Biochemist: Which surface of the target, dynein light chain, does this minibinder cover?

Target: MATTKTEAKEKLDAQVKSVDMSDEMQMEAIEVAQEAMSKYSIEKDIAMHIKKTFDERKGPTWHCIVGRNFGSFVTHETKHFIYFYLGHCAILLFKTQ

Starting binder: MARVFPIEFPNGEEGVFVADEKAGIIEIEPDLDDEEYRVVLNAKTGEVKVYDEDDNLVLSEKQ

Backbone model:
């Protein structure tokens, strides 16, 4: 019986702005970011949590940029990329070789 | 090693960027309604440069 889904006590809604990755990976990035924001309030710690989690799960090397009121994306070549808003944060997560 | 780049834009907006040193040069274009900036992060050296829409250097820092 899998009808009971999450109790999203502090779950923030994600607004995906740009993505170049699988749907599964997109969902995982958002979930990790939600977890990071539930545990940390400082953007540095949020970004580090997301980056380190993805390095461990998906292999190096991932880079995460967290900012406020920031709607840009990285302008270099990458094969795995997502840019989204979560709460008041703009989050860019991408992989390089 | 991850480097941390706290940035305060001339229009008062703020950001904190964390990137692995192996990312090299990262160019970011913030989407601000009233202002257009280009941010160049050197993840290897810790240098941050911000240019305005006329390519004038308006911020230069090293982390």
């Amino acid at each position: 019986m899998a009808t009971t889904k999450t109790e999203a006590k502090e779950k923030l809604d994600a607004q995906v702005k740009s993505v170049d990755m699988s749907d599964e990976m997109q969902m995982e990035a958002i979930e990790v970011a939600q977890e990071a924001m539930s545990k940390y309030s400082i953007e540095k710690d949020i970004a580090m949590h997301i980056k380190k989690t993805f390095d461990e799960r998906k292999g190096p090397t991932w880079h995460c940029i967290v900012g406020r009121n920031f709607g840009s994306f990285v302008t270099h070549e990458t094969k795995h990329f997502i840019y989204f808003y979560l709460g008041h944060c703009a989050i860019l997560l991408f992989k390089t070789q | 090693m991850a480097r941390v780049f706290p940035i305060e834009f001339p229009n008062g907006e703020e950001g904190v960027f964390v990137a692995d040193e192996k990312a090299g040069i990262i160019e970011i274009e913030p989407d601000l309604d009233d202002e257009e900036y280009r941010v160049v992060l050197n993840a290897k050296t810790g240098e941050v440069k911000v240019y305005d829409e006329d390519d004038n250097l308006v911020l230069s820092e090293k982390q």

Structural biologist: It covers a sheet edge and the neighbouring helix. The binder's second strand pairs with the backbone of target Cys64 and Val66, while its side chains reach target Lys44, Ala47 and Lys51 on the helix. All structures and binding outcomes here are a model's predictions, not measurements.

Biochemist: Binder Gly15 grazes target Val66 and Gly67, and Glu29 grazes target Gly71, Ser72 and Phe73. How do Gly15Leu and Glu29Gln alter the interaction?

Structural biologist: It is predicted to be greatly enhanced, making this the running best. Leu15 rests against target Ile65 and Phe70, while Gln29 stays peripheral. Binder Ala2 gains target Lys51, Ile26 gains target Phe94, and Asp31 makes a backbone hydrogen bond to target Gly71. Leucine plausibly buries hydrophobic surface, but neither change is isolated.

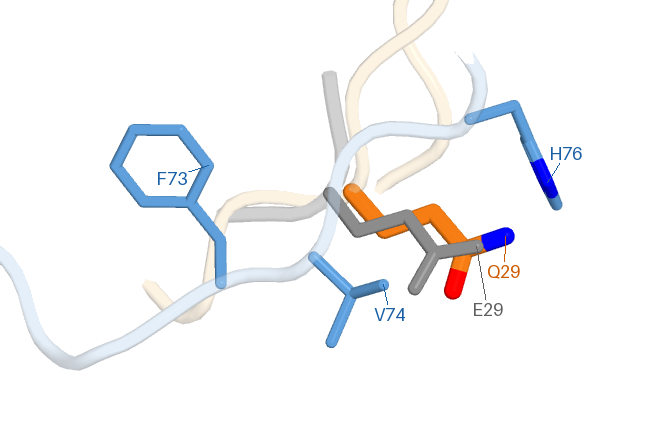
Glu29Gln near target Phe73, Val74 and His76, old binder overlaid on the new pose, with the old side chain gray, the new orange and target residues blue. Each close-up shows one of several predicted models, with close polar atoms joined by dashes; the description keeps to bonds found in a majority of the models.

Biochemist: Val18 sits against target Ala47, Met48 and Lys51. Should I worry about Val18Ile?

Structural biologist: Yes, binding is predicted to worsen. Isoleucine keeps those contacts, but binder Leu15, Ala19 and Ile26 each lose some packing. The extra bulk may nudge the binder outward.

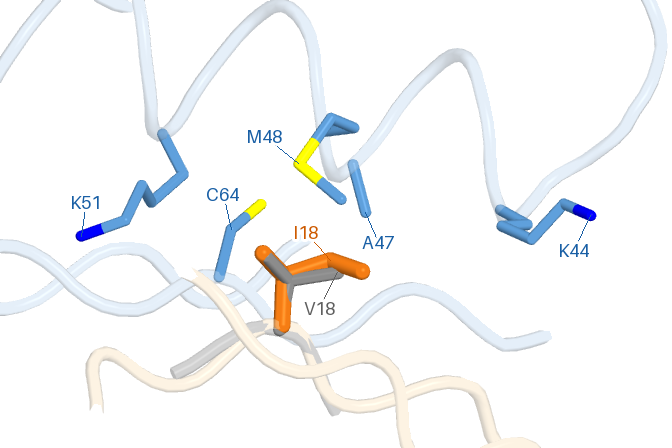
Val18Ile among target Ala47, Met48, Lys51 and Cys64.

Biochemist: Ala19 touches target His63, and Gln29 skims target Ser72 and Phe73. Do Ala19Ile and Gln29Arg make the binder stick better?

Structural biologist: No, predicted binding is far worse. No reliable placement emerges, so contacts cannot explain the loss or assign it to either change.

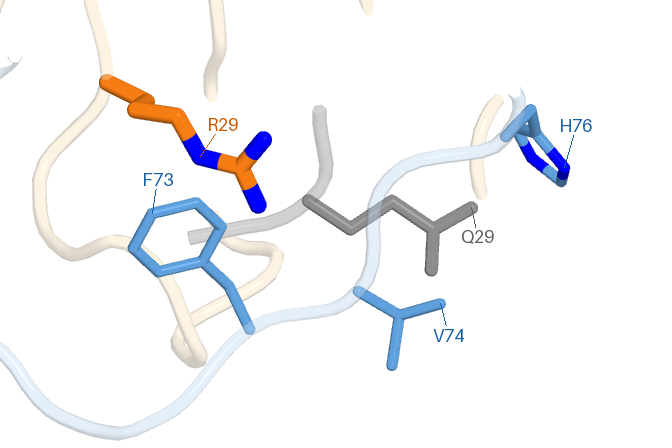
Gln29Arg overlaid on the earlier pose, near target Phe73, Val74 and His76.

Biochemist: At those same positions, what do Ala19Pro and Gln29Tyr do?

Structural biologist: The modelled interaction is diminished. Both new residues make only glancing contact, and binder Ala2 loses target Met48. Proline generally suits strands poorly, which may contribute.

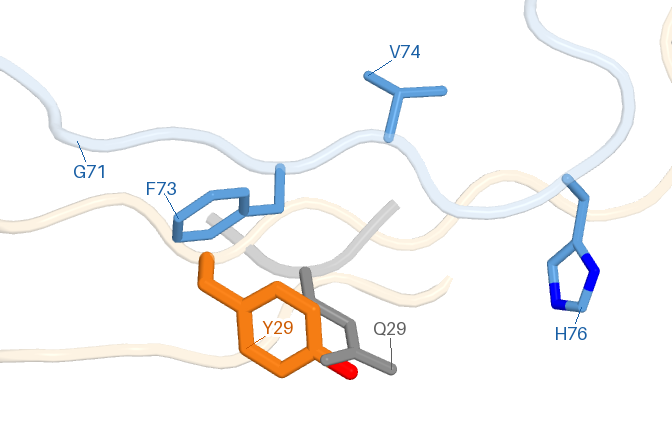
Gln29Tyr beside target Gly71, Phe73 and Val74.

Biochemist: Glu13 has no lasting contact, while Ile28 lies against target Ile65 and Phe73. Are Glu13Asn and Ile28Glu cause for concern?

Structural biologist: No, they seem to leave predicted binding alone, and neither is kept. Glu28 touches target Phe73 and hydrogen-bonds to its backbone, perhaps offsetting lost hydrophobic packing.

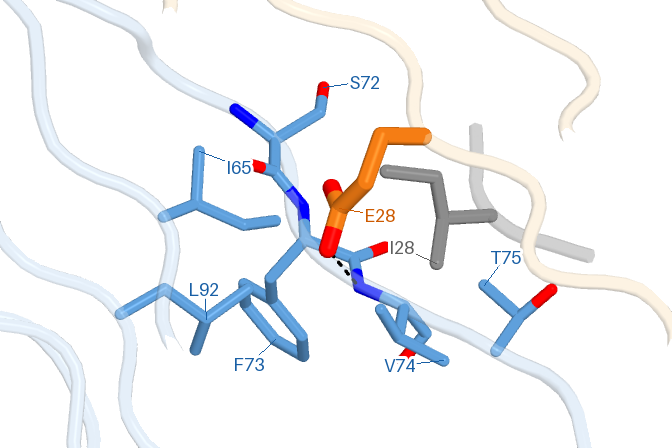
Ile28Glu near target Ile65, Phe73 and Val74.

Biochemist: Val16 leans on target Lys44, and loop residue Lys22 brushes target Thr61. Do Val16Leu and Lys22Val improve binding?

Structural biologist: No, it is predicted to weaken. Leu16 keeps valine's contacts and Val22 settles against target Thr61, but binder Asp31 loses packing with target Gly71. Which change is responsible is unclear.

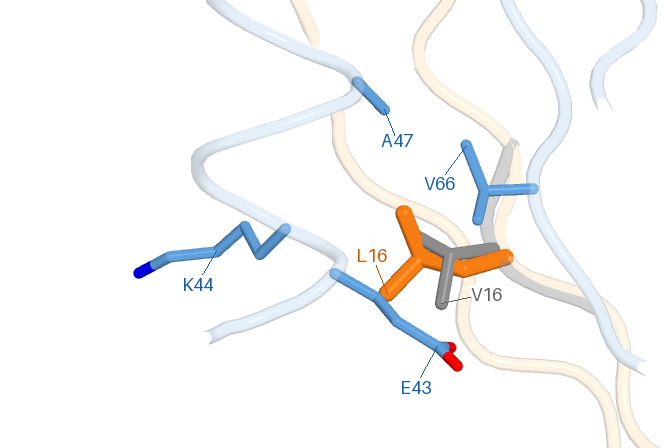
Val16Leu beside target Lys44, Ala47 and Val66.

Biochemist: Val16 also pairs with the backbone of target Val66. How does Val16Thr affect the interaction?

Structural biologist: It is essentially unaltered in the prediction, so valine stays. Threonine preserves both contacts, probably because it has a similar branched shape.

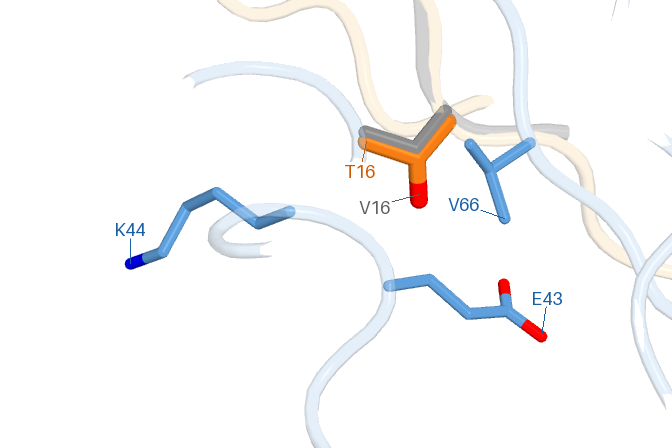
Val16Thr beside target Glu43, Lys44 and Val66.

Biochemist: Ile28 and Gln29 adjoin target Phe73, and Asp31 pairs with target Gly71. Should Ile28Leu, Gln29Arg and Asp31Ala worry me?

Structural biologist: No, computed binding is about the same, and the running best stands. Leu28 meets target Ile65 and Val74, Arg29 stays peripheral, and binder Glu13 gains a salt bridge to target Arg68. Ala31 retains the backbone bond, which apparently doesn't need aspartate.

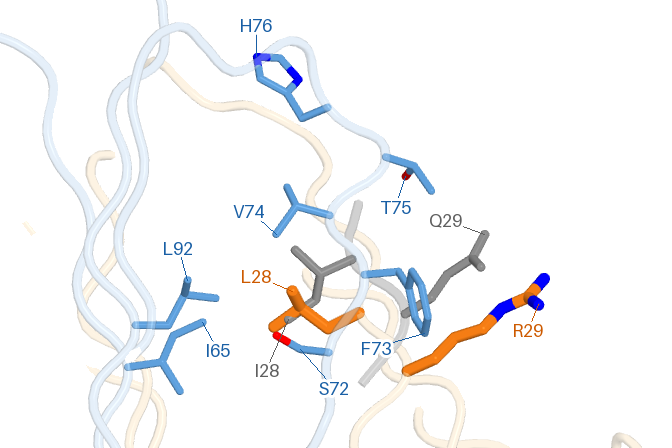
Ile28Leu and Gln29Arg near target Ile65, Phe73 and Val74.

Biochemist: Val18 faces the target helix, Asp20 forms a salt bridge with target Lys51, and Ile26 touches target His63 and Phe94. Do Val18Trp, Asp20Leu and Ile26Val help?

Structural biologist: No, predicted binding falls sharply, with no dependable pose. Crowding by tryptophan and removal of the negative charge are both plausible causes.

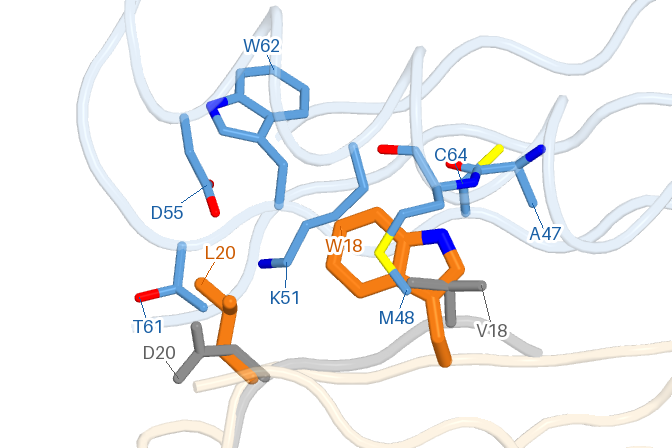
Val18Trp and Asp20Leu overlaid on the earlier pose, near target Met48, Lys51 and Thr61.

Biochemist: Ala2 contacts target Met48 and Lys51, Val16 pairs with target Val66, and Pro30 has no stable partner. What follows from Ala2Leu, Val16Pro and Pro30Ile?

Structural biologist: The modelled interaction is greatly diminished, and the placement becomes uncertain. Pro16 lacks the amide hydrogen used in strand pairing, making it a suspect, though the others may contribute.

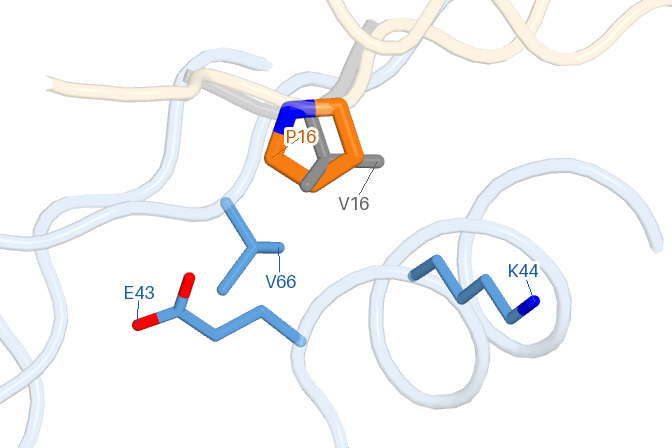
Val16Pro beside target Glu43, Lys44 and Val66.

Biochemist: Besides its salt bridge, Asp20 touches target Thr61 and has a backbone hydrogen bond to target His63. Is Asp20Gln anything to worry about?

Structural biologist: Yes, binding is predicted to be far worse, without a trustworthy pose. This single change suggests that the negative charge facing target Lys51 matters, although glutamine is also longer.

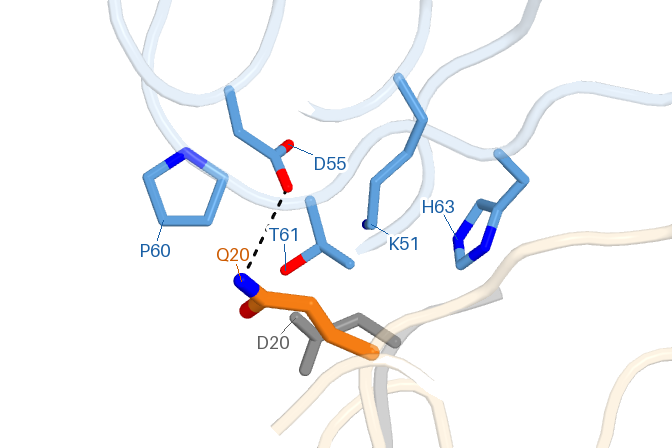
Asp20Gln among target Lys51, Asp55, Thr61 and His63.

Biochemist: With Ala19 against target His63 and Lys22 grazing target Thr61, do Ala19Arg and Lys22Gln tighten binding?

Structural biologist: No, it is predicted to be much weaker. Arg19 still touches target His63, Gln22 hydrogen-bonds to target Thr61, and binder Glu13 bridges to target Arg68. However, binder Asp31 loses target Gly71, Ala2 loses target Met48, and Glu14 approaches the like-charged target Glu43. Those costs may outweigh the gains.

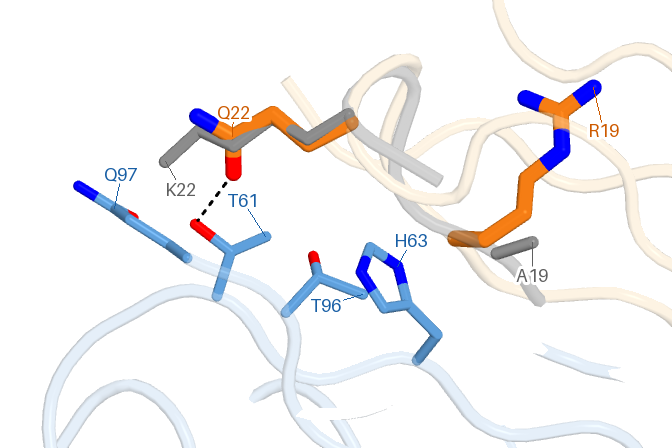
Lys22Gln and Ala19Arg near target Thr61 and His63, with the old binder overlaid on the new pose.

Biochemist: Pro30, in the third strand, makes no consistent contact. How does Pro30Ala alter the interaction?

Structural biologist: The predicted interaction is enhanced, and Ala30 joins the running best. It only skims target Gly71 and Ser72. Binder Asp20 gains packing against target Lys51, while binder Ala19 and Ile26 lose some. Removing proline probably lets the strand pair more regularly with the target.

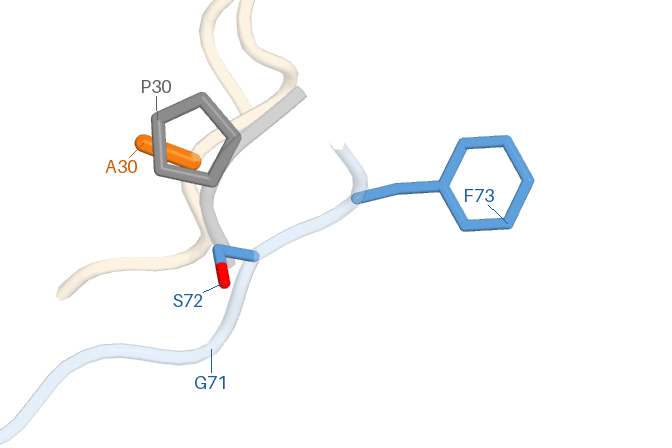
Pro30Ala beside target Gly71, Ser72 and Phe73.

Biochemist: Glu14 lightly touches target Gly67, as Glu27 does target Phe73 and Val74. Should I be wary of Glu14Lys with Glu27Ala?

Structural biologist: Yes, computed binding drops steeply. Both positions remain marginal, but binder Gln29 loses its backbone bond to target Phe73, and packing shifts elsewhere. Poorer strand pairing may explain it, though the link to either change is unclear.

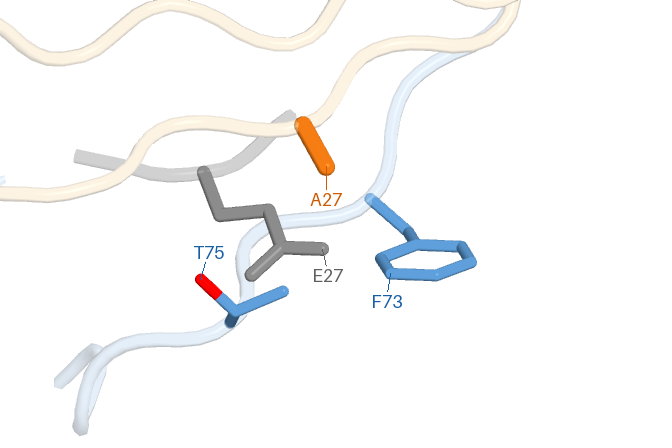
Glu27Ala near target Phe73 and Thr75.

Biochemist: Val16 rests on target Lys44, and Lys22 skims target Pro60 and Thr61. Does the binder hold better with Val16Ile and Lys22Asp?

Structural biologist: No, predicted binding is worse. Ile16 preserves valine's contacts, but Asp22 finds no steady partner. Binder Asp20 loses packing with target Lys51 and its bond to target His63, so the strand's end may be loosened.

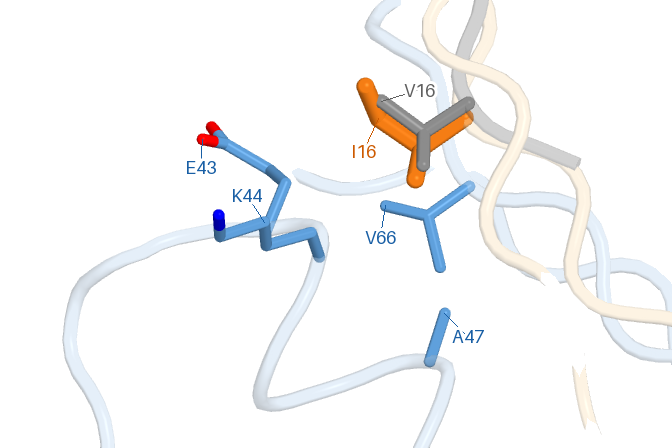
Val16Ile beside target Lys44, Ala47 and Val66.

Biochemist: Leu15 covers target Ile65 and Phe70, and Val18 meets target Ala47, Met48 and Lys51. What is the effect of Leu15Met with Val18Trp?

Structural biologist: The computed interaction is greatly diminished, with no convincing placement. Both variants containing Trp18 behave this way, suggesting too little room against the helix, though neither isolates it.

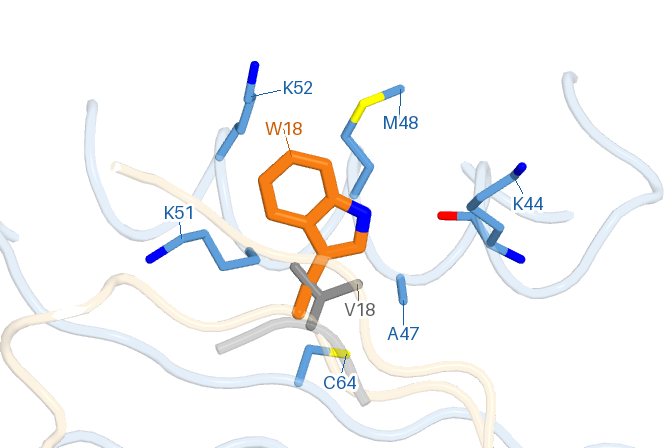
Val18Trp among target Ala47, Met48, Lys51 and Cys64.

Biochemist: At that same Ile65 and Phe70 patch of the target, should Leu15Arg concern me?

Structural biologist: Yes, binding is expected to worsen greatly. The binder shifts, and Arg15 keeps target Ile65 but loses Phe70. The third strand's backbone bonds to target Gly71 and Phe73 disappear. A charge probably suits this hydrophobic patch poorly.

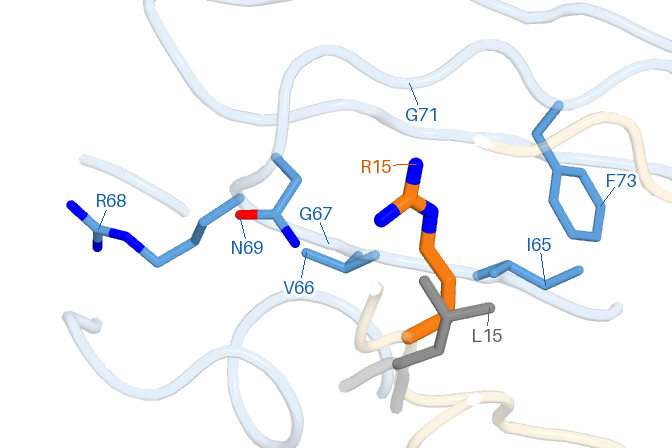
Leu15Arg near target Ile65, Gly67, Arg68 and Phe73.

Biochemist: Ala19 now only grazes target His63, while binder Glu36 and Leu59 have no regular target contact. Do Ala19Ile, Glu36Lys and Leu59Ile make it stick better?

Structural biologist: Yes, predicted binding improves greatly, and all three enter the running best. Ile19 lies against target His63, Ile26 trades that residue for target Phe94, Ile28 gains target Ile65, and Gln29 adds a hydrogen bond to target Ser72. Fuller packing may help, but Ala19Ile fares badly alongside Gln29Arg, so context or the other changes probably matter.

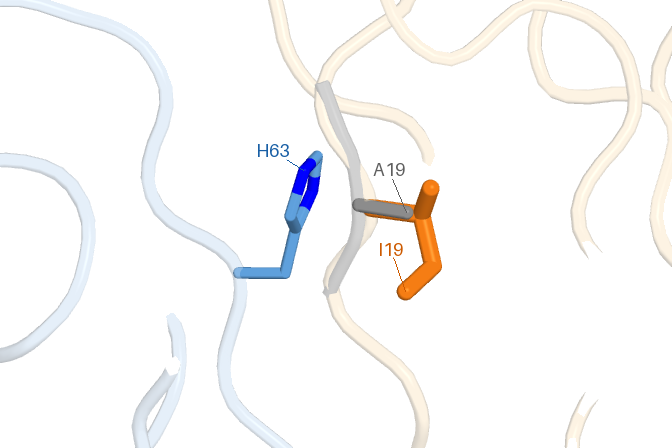
Ala19Ile beside target His63.

Biochemist: Val16 still touches target Lys44, and Asp20 bridges to target Lys51, close to target Asp55. How do Val16Ile and Asp20Arg change things?

Structural biologist: The predicted interaction is much diminished. Ile16 keeps the same contacts. Arg20 bridges to target Asp55 but puts positive charge beside target Lys51, and contacts with target Phe94 and Ser72 are lost. Repulsion is a likely cause, though Ile16 may contribute.

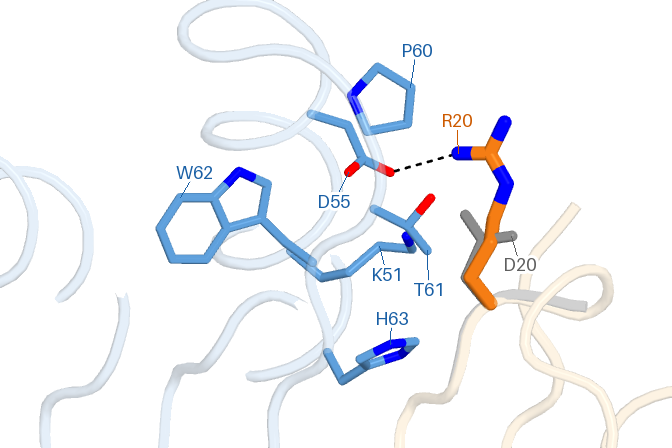
Asp20Arg among target Lys51, Asp55, Thr61 and His63.

Biochemist: Which design is best overall?

Structural biologist: The one carrying Gly15Leu, Ala19Ile, Glu29Gln, Pro30Ala, Glu36Lys and Leu59Ile. It has a confidently modelled interface and is predicted to bind far better than the start.

Its sequence: MARVFPIEFPNGEELVFVIDEKAGIIEIQADLDDEKYRVVLNAKTGEVKVYDEDDNLVISEKQ

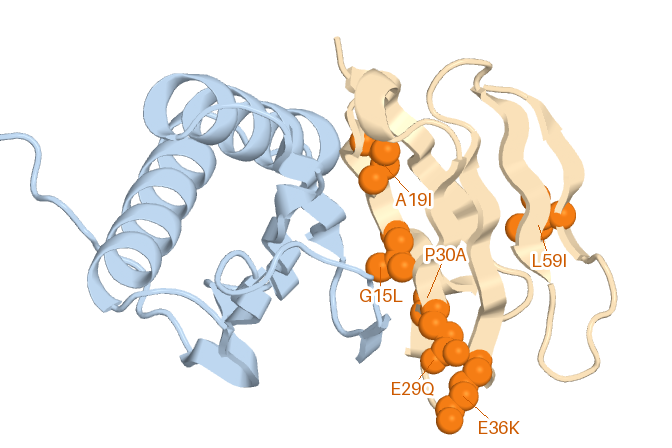
The whole final complex, target pale blue and binder pale orange, with side chains that differ from the start as orange spheres.

Biochemist: So what does this target want from a binder?

Structural biologist: The predictions favor backbone pairing along two strands: binder Val16 and Val18 with target Val66 and Cys64, and binder Gln29 and Asp31 with target Phe73 and Gly71. They favor hydrophobic Leu15 against target Phe70, compact Val18 against the helix, and negative Asp20 facing target Lys51. Binder position 16 accepts valine or threonine. Isoleucines at 19, 26 and 28 cover target His63, Phe94 and Ile65, although position 28 appears tolerant.

They disfavor arginine at binder position 15, extra bulk at 18, replacing aspartate at 20, and proline in the pairing strands. A new side-chain contact seems a poor trade for a lost backbone hydrogen bond.